Scientist: The surface this nanobody covers takes in a strand, a helix face and nearby loops of a CRM domain-containing protein from Methanomicrobiales.

The target is: MPTKYDTSGIQTLKPTIWVGKHGVTPEVAGEIRAQLEVRDMIKIKWLKNTPMDPLAVVNGTGGVVVATRGRTMVIARKRG

The starting nanobody is: EVQLVESGGGLVQPGGSLRLSCAASGFTFSISAMYWVRQAPGKGLEWVSEIEAFEGETKYPDSVKGRFTISRDNAKNTLYLQMNSLRPEDTAVYYCAKLLLGYGPGDFDYRGQGTLVTVSS

Co-folded model of the target and the binder:
Amino acid sequence: MPTKYDTSGIQTLKPTIWVGKHGVTPEVAGEIRAQLEVRDMIKIKWLKNTPMDPLAVVNGTGGVVVATRGRTMVIARKRG
Amino acid sequence: EVQLVESGGGLVQPGGSLRLSCAASGFTFSISAMYWVRQAPGKGLEWVSEIEAFEGETKYPDSVKGRFTISRDNAKNTLYLQMNSLRPEDTAVYYCAKLLLGYGPGDFDYRGQGTLVTVSS
């Protein structure tokens, strides 16, 4: 149970992963999963011309999309 | 497993130049933001440079702006720091870092063992 998990700070998160023109590739999904193993939440950024795809993120990583703002997307580790 | 291995440090005179390298493995380098940070003797970690994923924007604090240039070679999974016009206050252990989510540039999950840069007459 993530006792340090707090959605109030999501606006201060810096993006750590960028999604390029090929979308949520296995490499992108793998990096998201790896970062969610050590953090409860991450922020990713979609390159300007890449359609944002929350379903591809969820399906590829099992994470939860908790916010979108402009070209950024905040993804949390899923908990039961 | 994430591994970051810095190299290229050494002893240099004021006004000199050095190029640091960081070999990265265990993650998808090209889609990740990367950083250089340093720790001078008796001080905390200081952010030195940031480069966004791919070959995106670079950022520098005023203390090094115009003298240091961060770059990346995504085909070789390598991060670089070109340091010019070095000064004694640049003496520090330099670390390559992968920023973990947090409240600023000083929040890092992963960094290497560092490479020592000594700037002395």
């Amino acid at each position: 149970m993530p006792t340090k998990y707090d959605t109030s700070g999501i606006q201060t998160l810096k993006p750590t992963i960028w999604v390029g023109k090929h979308g949520v590739t296995p490499e992108v999904a793998g990096e998201i999963r790896a970062q969610l193993e050590v953090r409860d939440m991450i922020k990713i950024k979609w390159l300007k011309n890449t359609p944002m795809d929350p379903l591809a993120v969820v399906n590829g990583t099992g994470g939860v999309v908790v916010a979108t703002r402009g070209r950024t997307m905040v993804i949390a580790r899923k908990r039961g | 497993e994430v591994q970051l291995v810095e190299s290229g440090g050494g002893l240099v005179q004021p006004g000199g130049s050095l190029r640091l390298s960081c070999a990265a493995s265990g993650f998808t380098f090209s889609i990740s933001a990367m950083y250089w940070v340093r720790q001078a003797p008796g001080k905390g970690l200081e952010w030195v440079s940031e480069i966004e994923a791919f070959e995106g924007e670079t950022k520098y604090p005023d203390s090094v702006k115009g003298r240091f240039t961060i770059s990346r070679d995504n085909a070789k999974n390598t991060l670089y720091l070109q340091m010019n016009s070095l000064r004694p206050e640049d003496t520090a252990v330099y670390y390559c870092a992968k920023l973990l989510l947090g409240y600023g540039p000083g929040d890092f999950d992963y960094r290497g063992q560092g490479t020592l840069v000594t700037v002395s007459s």

How do they meet?

Colleague: Binder I31 makes a backbone hydrogen bond with target W18, against which binder A33, E52, A53 and F54 rest. Binder E50, K98 and D109 form salt bridges with target K14, E31 and R39, respectively. Numbering is sequential along each chain, not an antibody scheme. All structures and outcomes here are computed, with no experimental check.

Scientist: Binder T28, in CDR1, grazes target E27 and E31. What does T28Y do?

Colleague: The modelled interaction gets stronger, and this candidate becomes the reference, the design that new mutations are made on and compared with. The tyrosine lies against target E27, V28 and E31, with a backbone hydrogen bond to E31. Covering more helix probably helps in this setting.

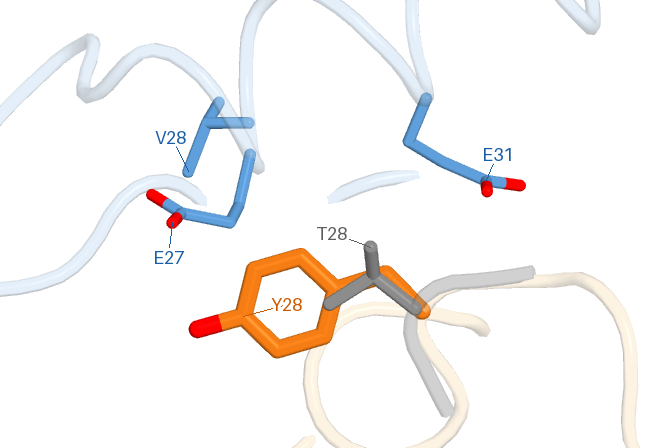
T28Y beside target E27, V28 and E31, with the old side chain gray, the new one orange and target residues blue. Each close-up shows one of several predicted models, with close polar atoms joined by dashes; the description keeps to bonds found in a majority of the models.

Scientist: In CDR2, binder A53 rests on target W18. What about A53W?

Colleague: It is predicted to impair binding severely. No reliable pose emerges, but I infer that the alanine's niche cannot hold a bulky indole.

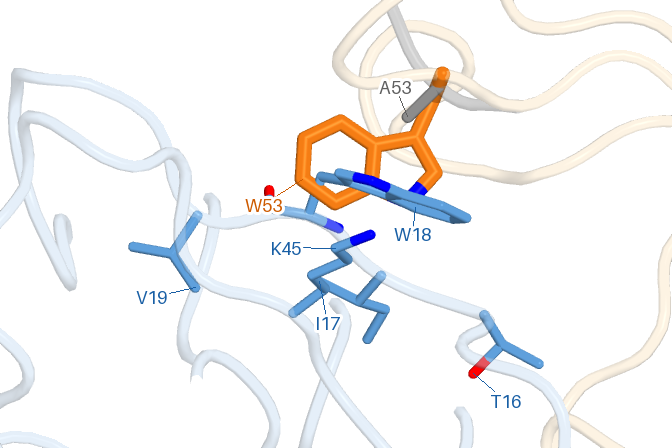
A53W laid onto the earlier design's pose, near target W18, V19 and K45.

Scientist: Binder L101, in CDR3, lies against target R39 in the reference. How does L101D fare?

Colleague: The calculation strongly disfavors it, and the binder's placement becomes uncertain. Aspartate could in principle pair with arginine, but this reference may depend on leucine's nonpolar contact.

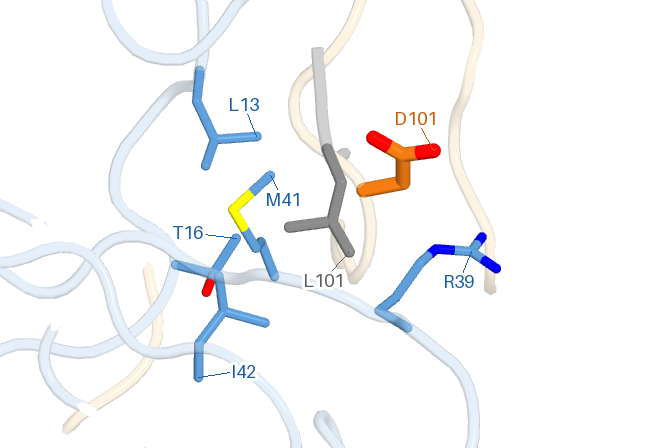
L101D among target L13, R39, M41 and I42.

Scientist: Binder F27 brushes target E31, while binder Y103 has no consistent partner. What happens with F27H plus Y103W?

Colleague: The modelled interaction gets much weaker. With two mutations and no dependable pose, neither ring replacement can be singled out.

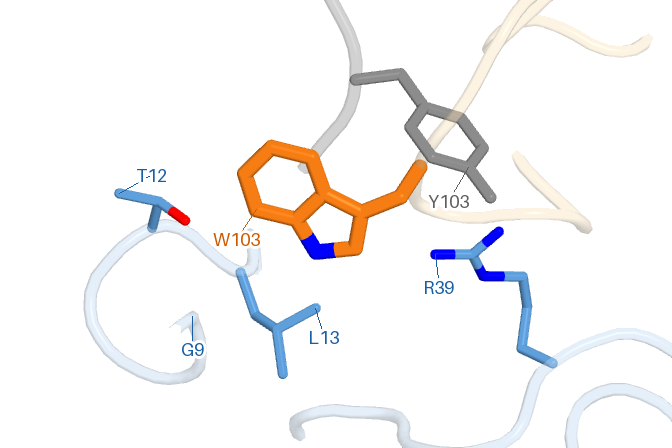
Y103W near target G9, T12, L13 and R39.

Scientist: Binder S32 lightly touches target T16, E31 and Q35, and binder D109 pairs with target R39. What about S32V with D109E?

Colleague: They are predicted to boost binding greatly, and both enter the reference. Binder V32 packs against target E31, and binder E109 meets target V38 in place of the salt bridge. Binder Y28 loses its hydrogen bond and packing with target E31. Valine's nonpolar bulk and glutamate's reach may fit the helix better, though their shares cannot be separated.

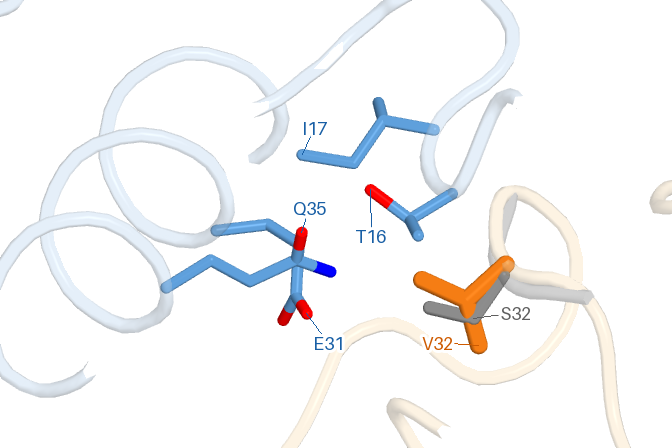
S32V beside target T16, I17, E31 and Q35.

Scientist: Binder L99 nestles against target T16, Q35 and R39, and binder Y103 now touches target K14. How do L99H and Y103M do together?

Colleague: They are predicted to diminish binding sharply. Histidine packs and hydrogen-bonds with target Q35 alone, methionine finds no steady partner, and binder I31 loses its packing on target I17. The polar bond may be poor compensation for the lost packing.

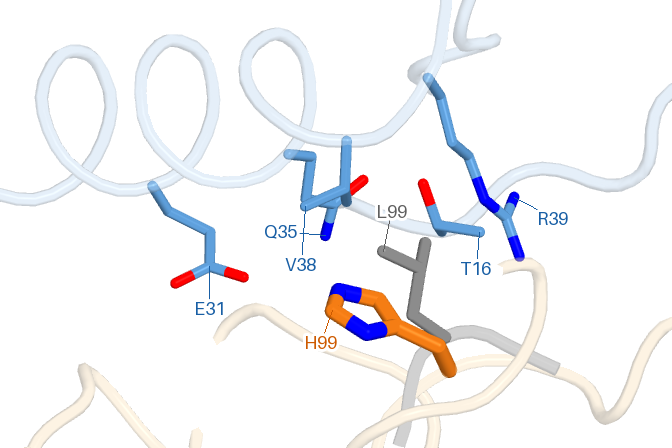
L99H among target T16, Q35 and R39.

Scientist: Binder Y110 just reaches target V38. And Y110L?

Colleague: That candidate is disfavored by the calculation. Leucine makes no lasting contact, and binder E109 also leaves target V38, so the ring may help position CDR3.

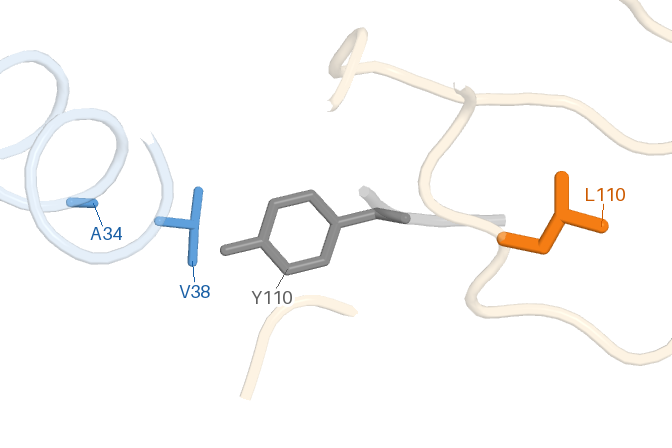
Y110L near target A34 and V38.

Scientist: Binder A33 sits on target W18, and binder L99 on target T16, Q35 and R39. What comes of A33G with L99S?

Colleague: The modelled interaction gets weaker. Glycine only skims target T16 and W18, and serine just skims T16. Binder L100 gains contact with target Q35, but binder E109 loses target V38. The smaller residues probably leave the interface underfilled.

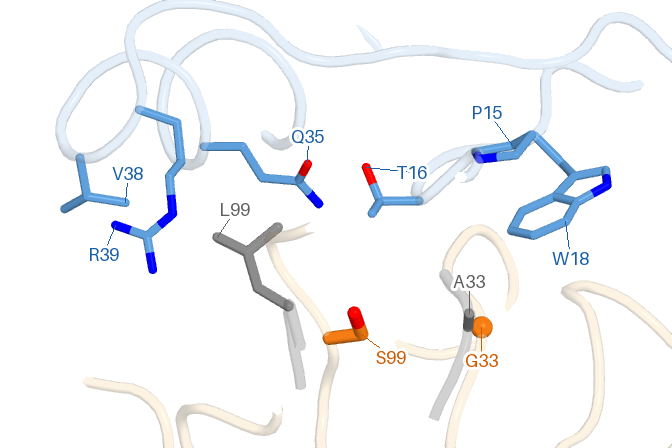
L99S and A33G with target T16, W18, Q35 and R39.

Scientist: Binder Y28 currently rests on target E27 and V28. What if Y28T restores the threonine?

Colleague: It is predicted to improve binding, giving a new reference. Threonine touches only target E27, so contacts alone don't explain the gain. Tyrosine may have lost its advantage when its contacts with target E31 disappeared after S32V and D109E.

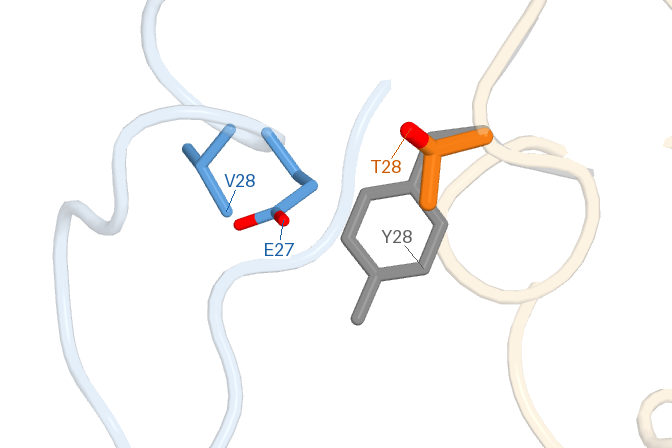
Y28T beside target E27 and V28.

Scientist: Binder V32 meets target E31, and binder L99 still spans target T16, Q35 and R39. What about V32F plus L99I?

Colleague: The pair is predicted to be very harmful. No trustworthy pose results. Phenylalanine may crowd the helix, but this candidate doesn't isolate it.

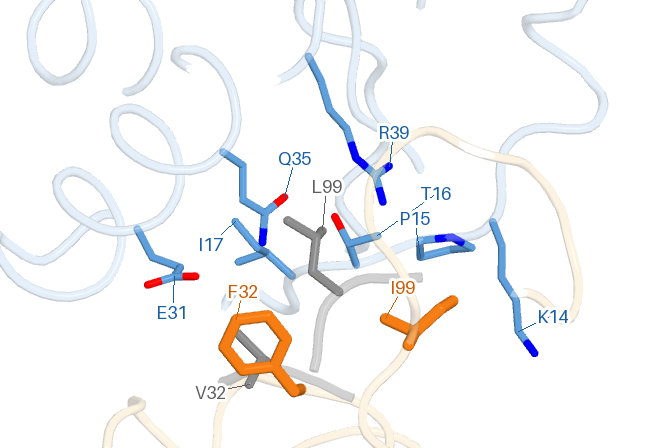
V32F and L99I with target T16, E31, Q35 and R39.

Scientist: Binder E52 lies along target W18. How does E52M compare?

Colleague: It is heavily disfavored by the calculation. Methionine still lies against that tryptophan, so the contacts leave the drop unexplained.

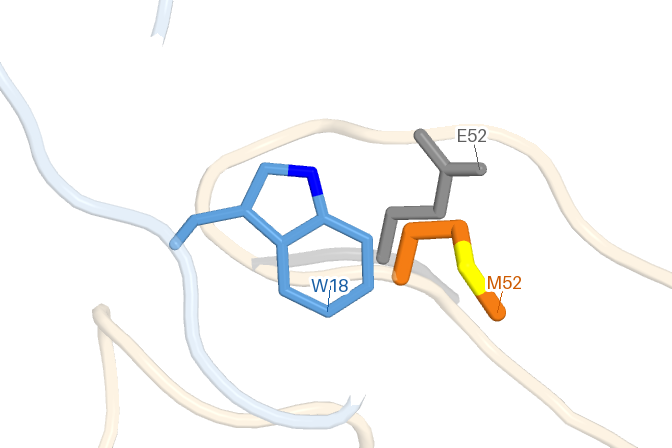
E52M beside target W18.

Scientist: Binder L100 has a backbone hydrogen bond to target R39, next to binder L99 on target T16, Q35 and R39. What do L99I and L100K do?

Colleague: Together they are predicted to impair binding. Isoleucine keeps target Q35 and R39 but loses T16. Lysine preserves the hydrogen bond but approaches target K14, where the two positive charges probably repel.

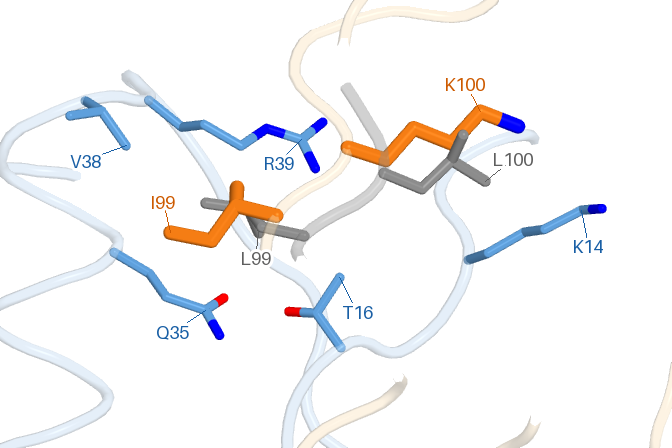
L99I and L100K with target K14, T16, Q35 and R39.

Scientist: Binder L101 still leans on target R39. What does L101D do in the present reference?

Colleague: Here it is predicted to be harmless, with no real gain, so the reference stays. Aspartate keeps the contact with target R39, which loses its hydrogen bond to binder L100 but gains a salt bridge with binder E109. That exchange may cushion a mutation that is costly in the earlier reference.

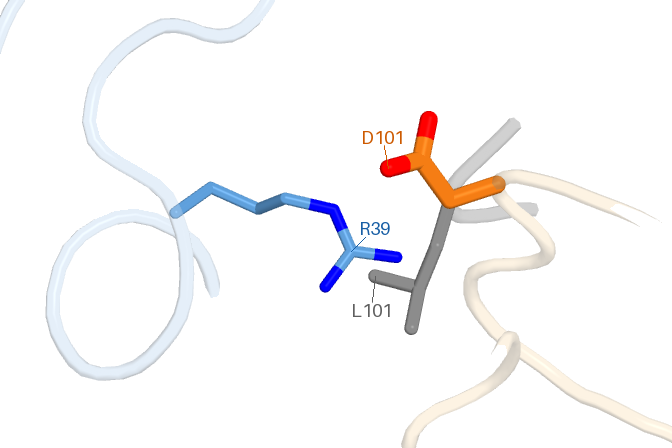
L101D beside target R39.

Scientist: Binder F27 grazes target E31, while binder I31 bonds to target W18's backbone and packs against target V28 and E31. What about F27R with I31L?

Colleague: The modelled interaction gets far weaker. Arginine forms a salt bridge with target E27, and binder T28 gains packing and a hydrogen bond with target E31. Leucine keeps the backbone bond and rests on target E27 and V28. However, binder F54, L99 and E109 lose target G20, R39 and V38, respectively, suggesting that local gains disturb the wider fit.

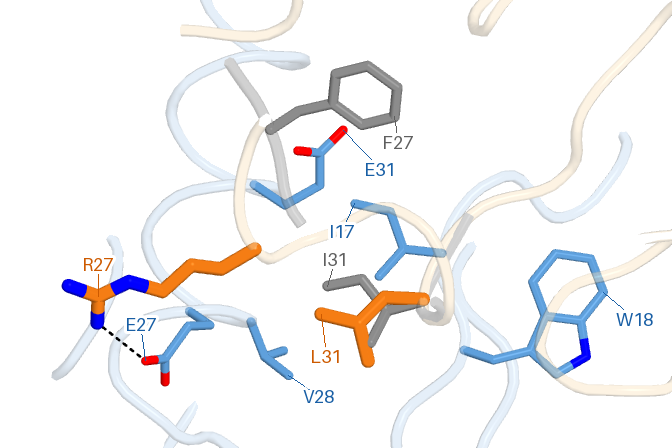
I31L and F27R with target W18, E27, V28 and E31.

Scientist: And L99A alone, at the binder leucine touching target T16, Q35 and R39?

Colleague: It is predicted to diminish binding greatly. Alanine reaches only target T16, and binder E109 loses target V38. A methyl group seems too small to span this patch.

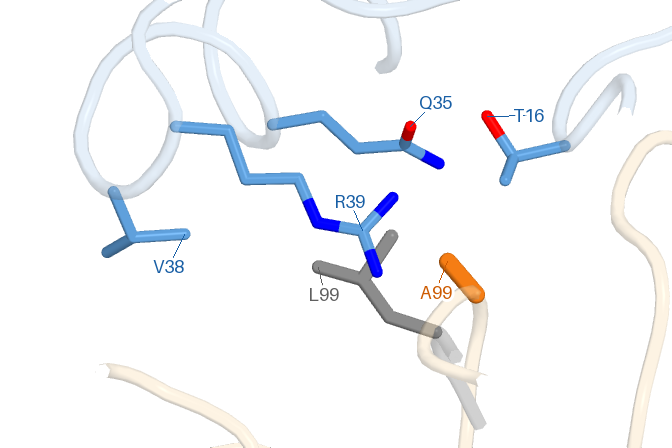
L99A among target T16, Q35, V38 and R39.

Scientist: What about I31E, where the binder's isoleucine holds target W18's backbone and touches target V28 and E31?

Colleague: The calculation strongly disfavors it and gives no convincing pose. Glutamate probably sacrifices nonpolar packing while bringing negative charge near target E27 and E31.

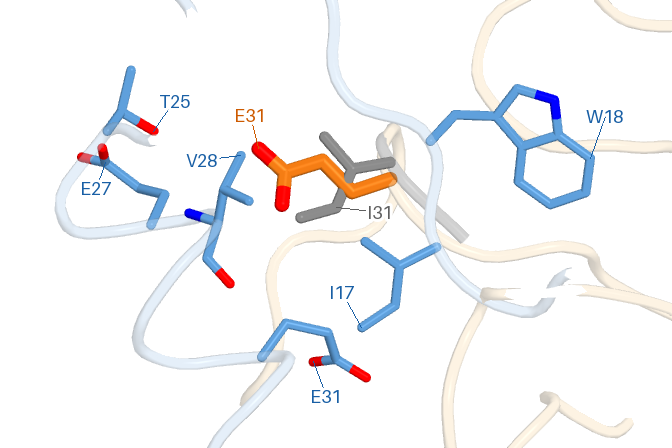
I31E laid onto the earlier design's pose, near target W18, E27, V28 and E31.

Scientist: Binder L100 hydrogen-bonds through its backbone to target R39. What does L100K do by itself?

Colleague: It is predicted to be very harmful. The bond survives, but lysine again sits near target K14, pointing to repulsion. The contacts don't explain why the loss is milder alongside L99I.

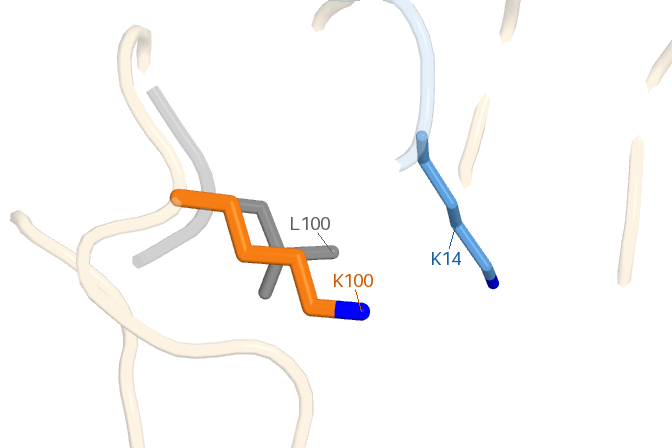
L100K near target K14.

Scientist: Which candidate comes out best overall?

Colleague: The one carrying S32V and D109E, with threonine back at binder position 28. Its modelled interaction is far stronger than the start's.

Its sequence is: EVQLVESGGGLVQPGGSLRLSCAASGFTFSIVAMYWVRQAPGKGLEWVSEIEAFEGETKYPDSVKGRFTISRDNAKNTLYLQMNSLRPEDTAVYYCAKLLLGYGPGDFEYRGQGTLVTVSS

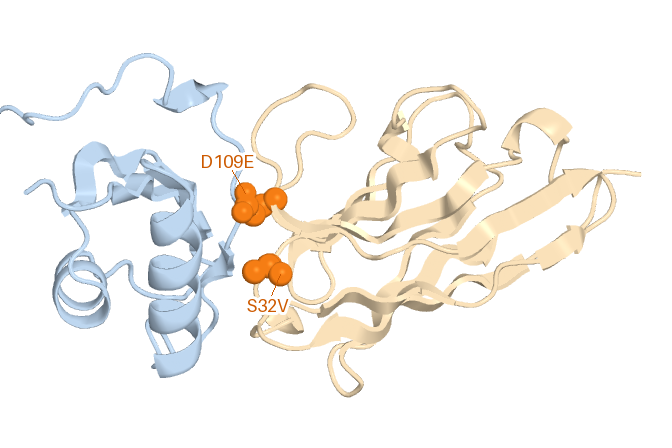
The whole final complex, target pale blue and binder pale orange, with side chains that differ from the start as orange spheres.

Scientist: So what does this target want from a binder?

Colleague: Around target W18, the predictions favor binder I31 with its backbone bond and nonpolar side chain, small A33 and A53, glutamate over methionine at 52, and the retained aromatic F54. Along the helix, they favor binder V32 and E109 together, facing target E31 and V38, with binder Y110 nearby. Leucine suits binder position 99, spanning target T16, Q35 and R39. The salt bridges from binder E50 and K98 persist, though no mutation probes them, and preferences at binder positions 28 and 101 depend on the surrounding sequence.

In the binder, the predictions argue against great bulk at 53, shrinking 99, negative charge at 31 beside the target's glutamates, and positive charge at 100 beside target K14.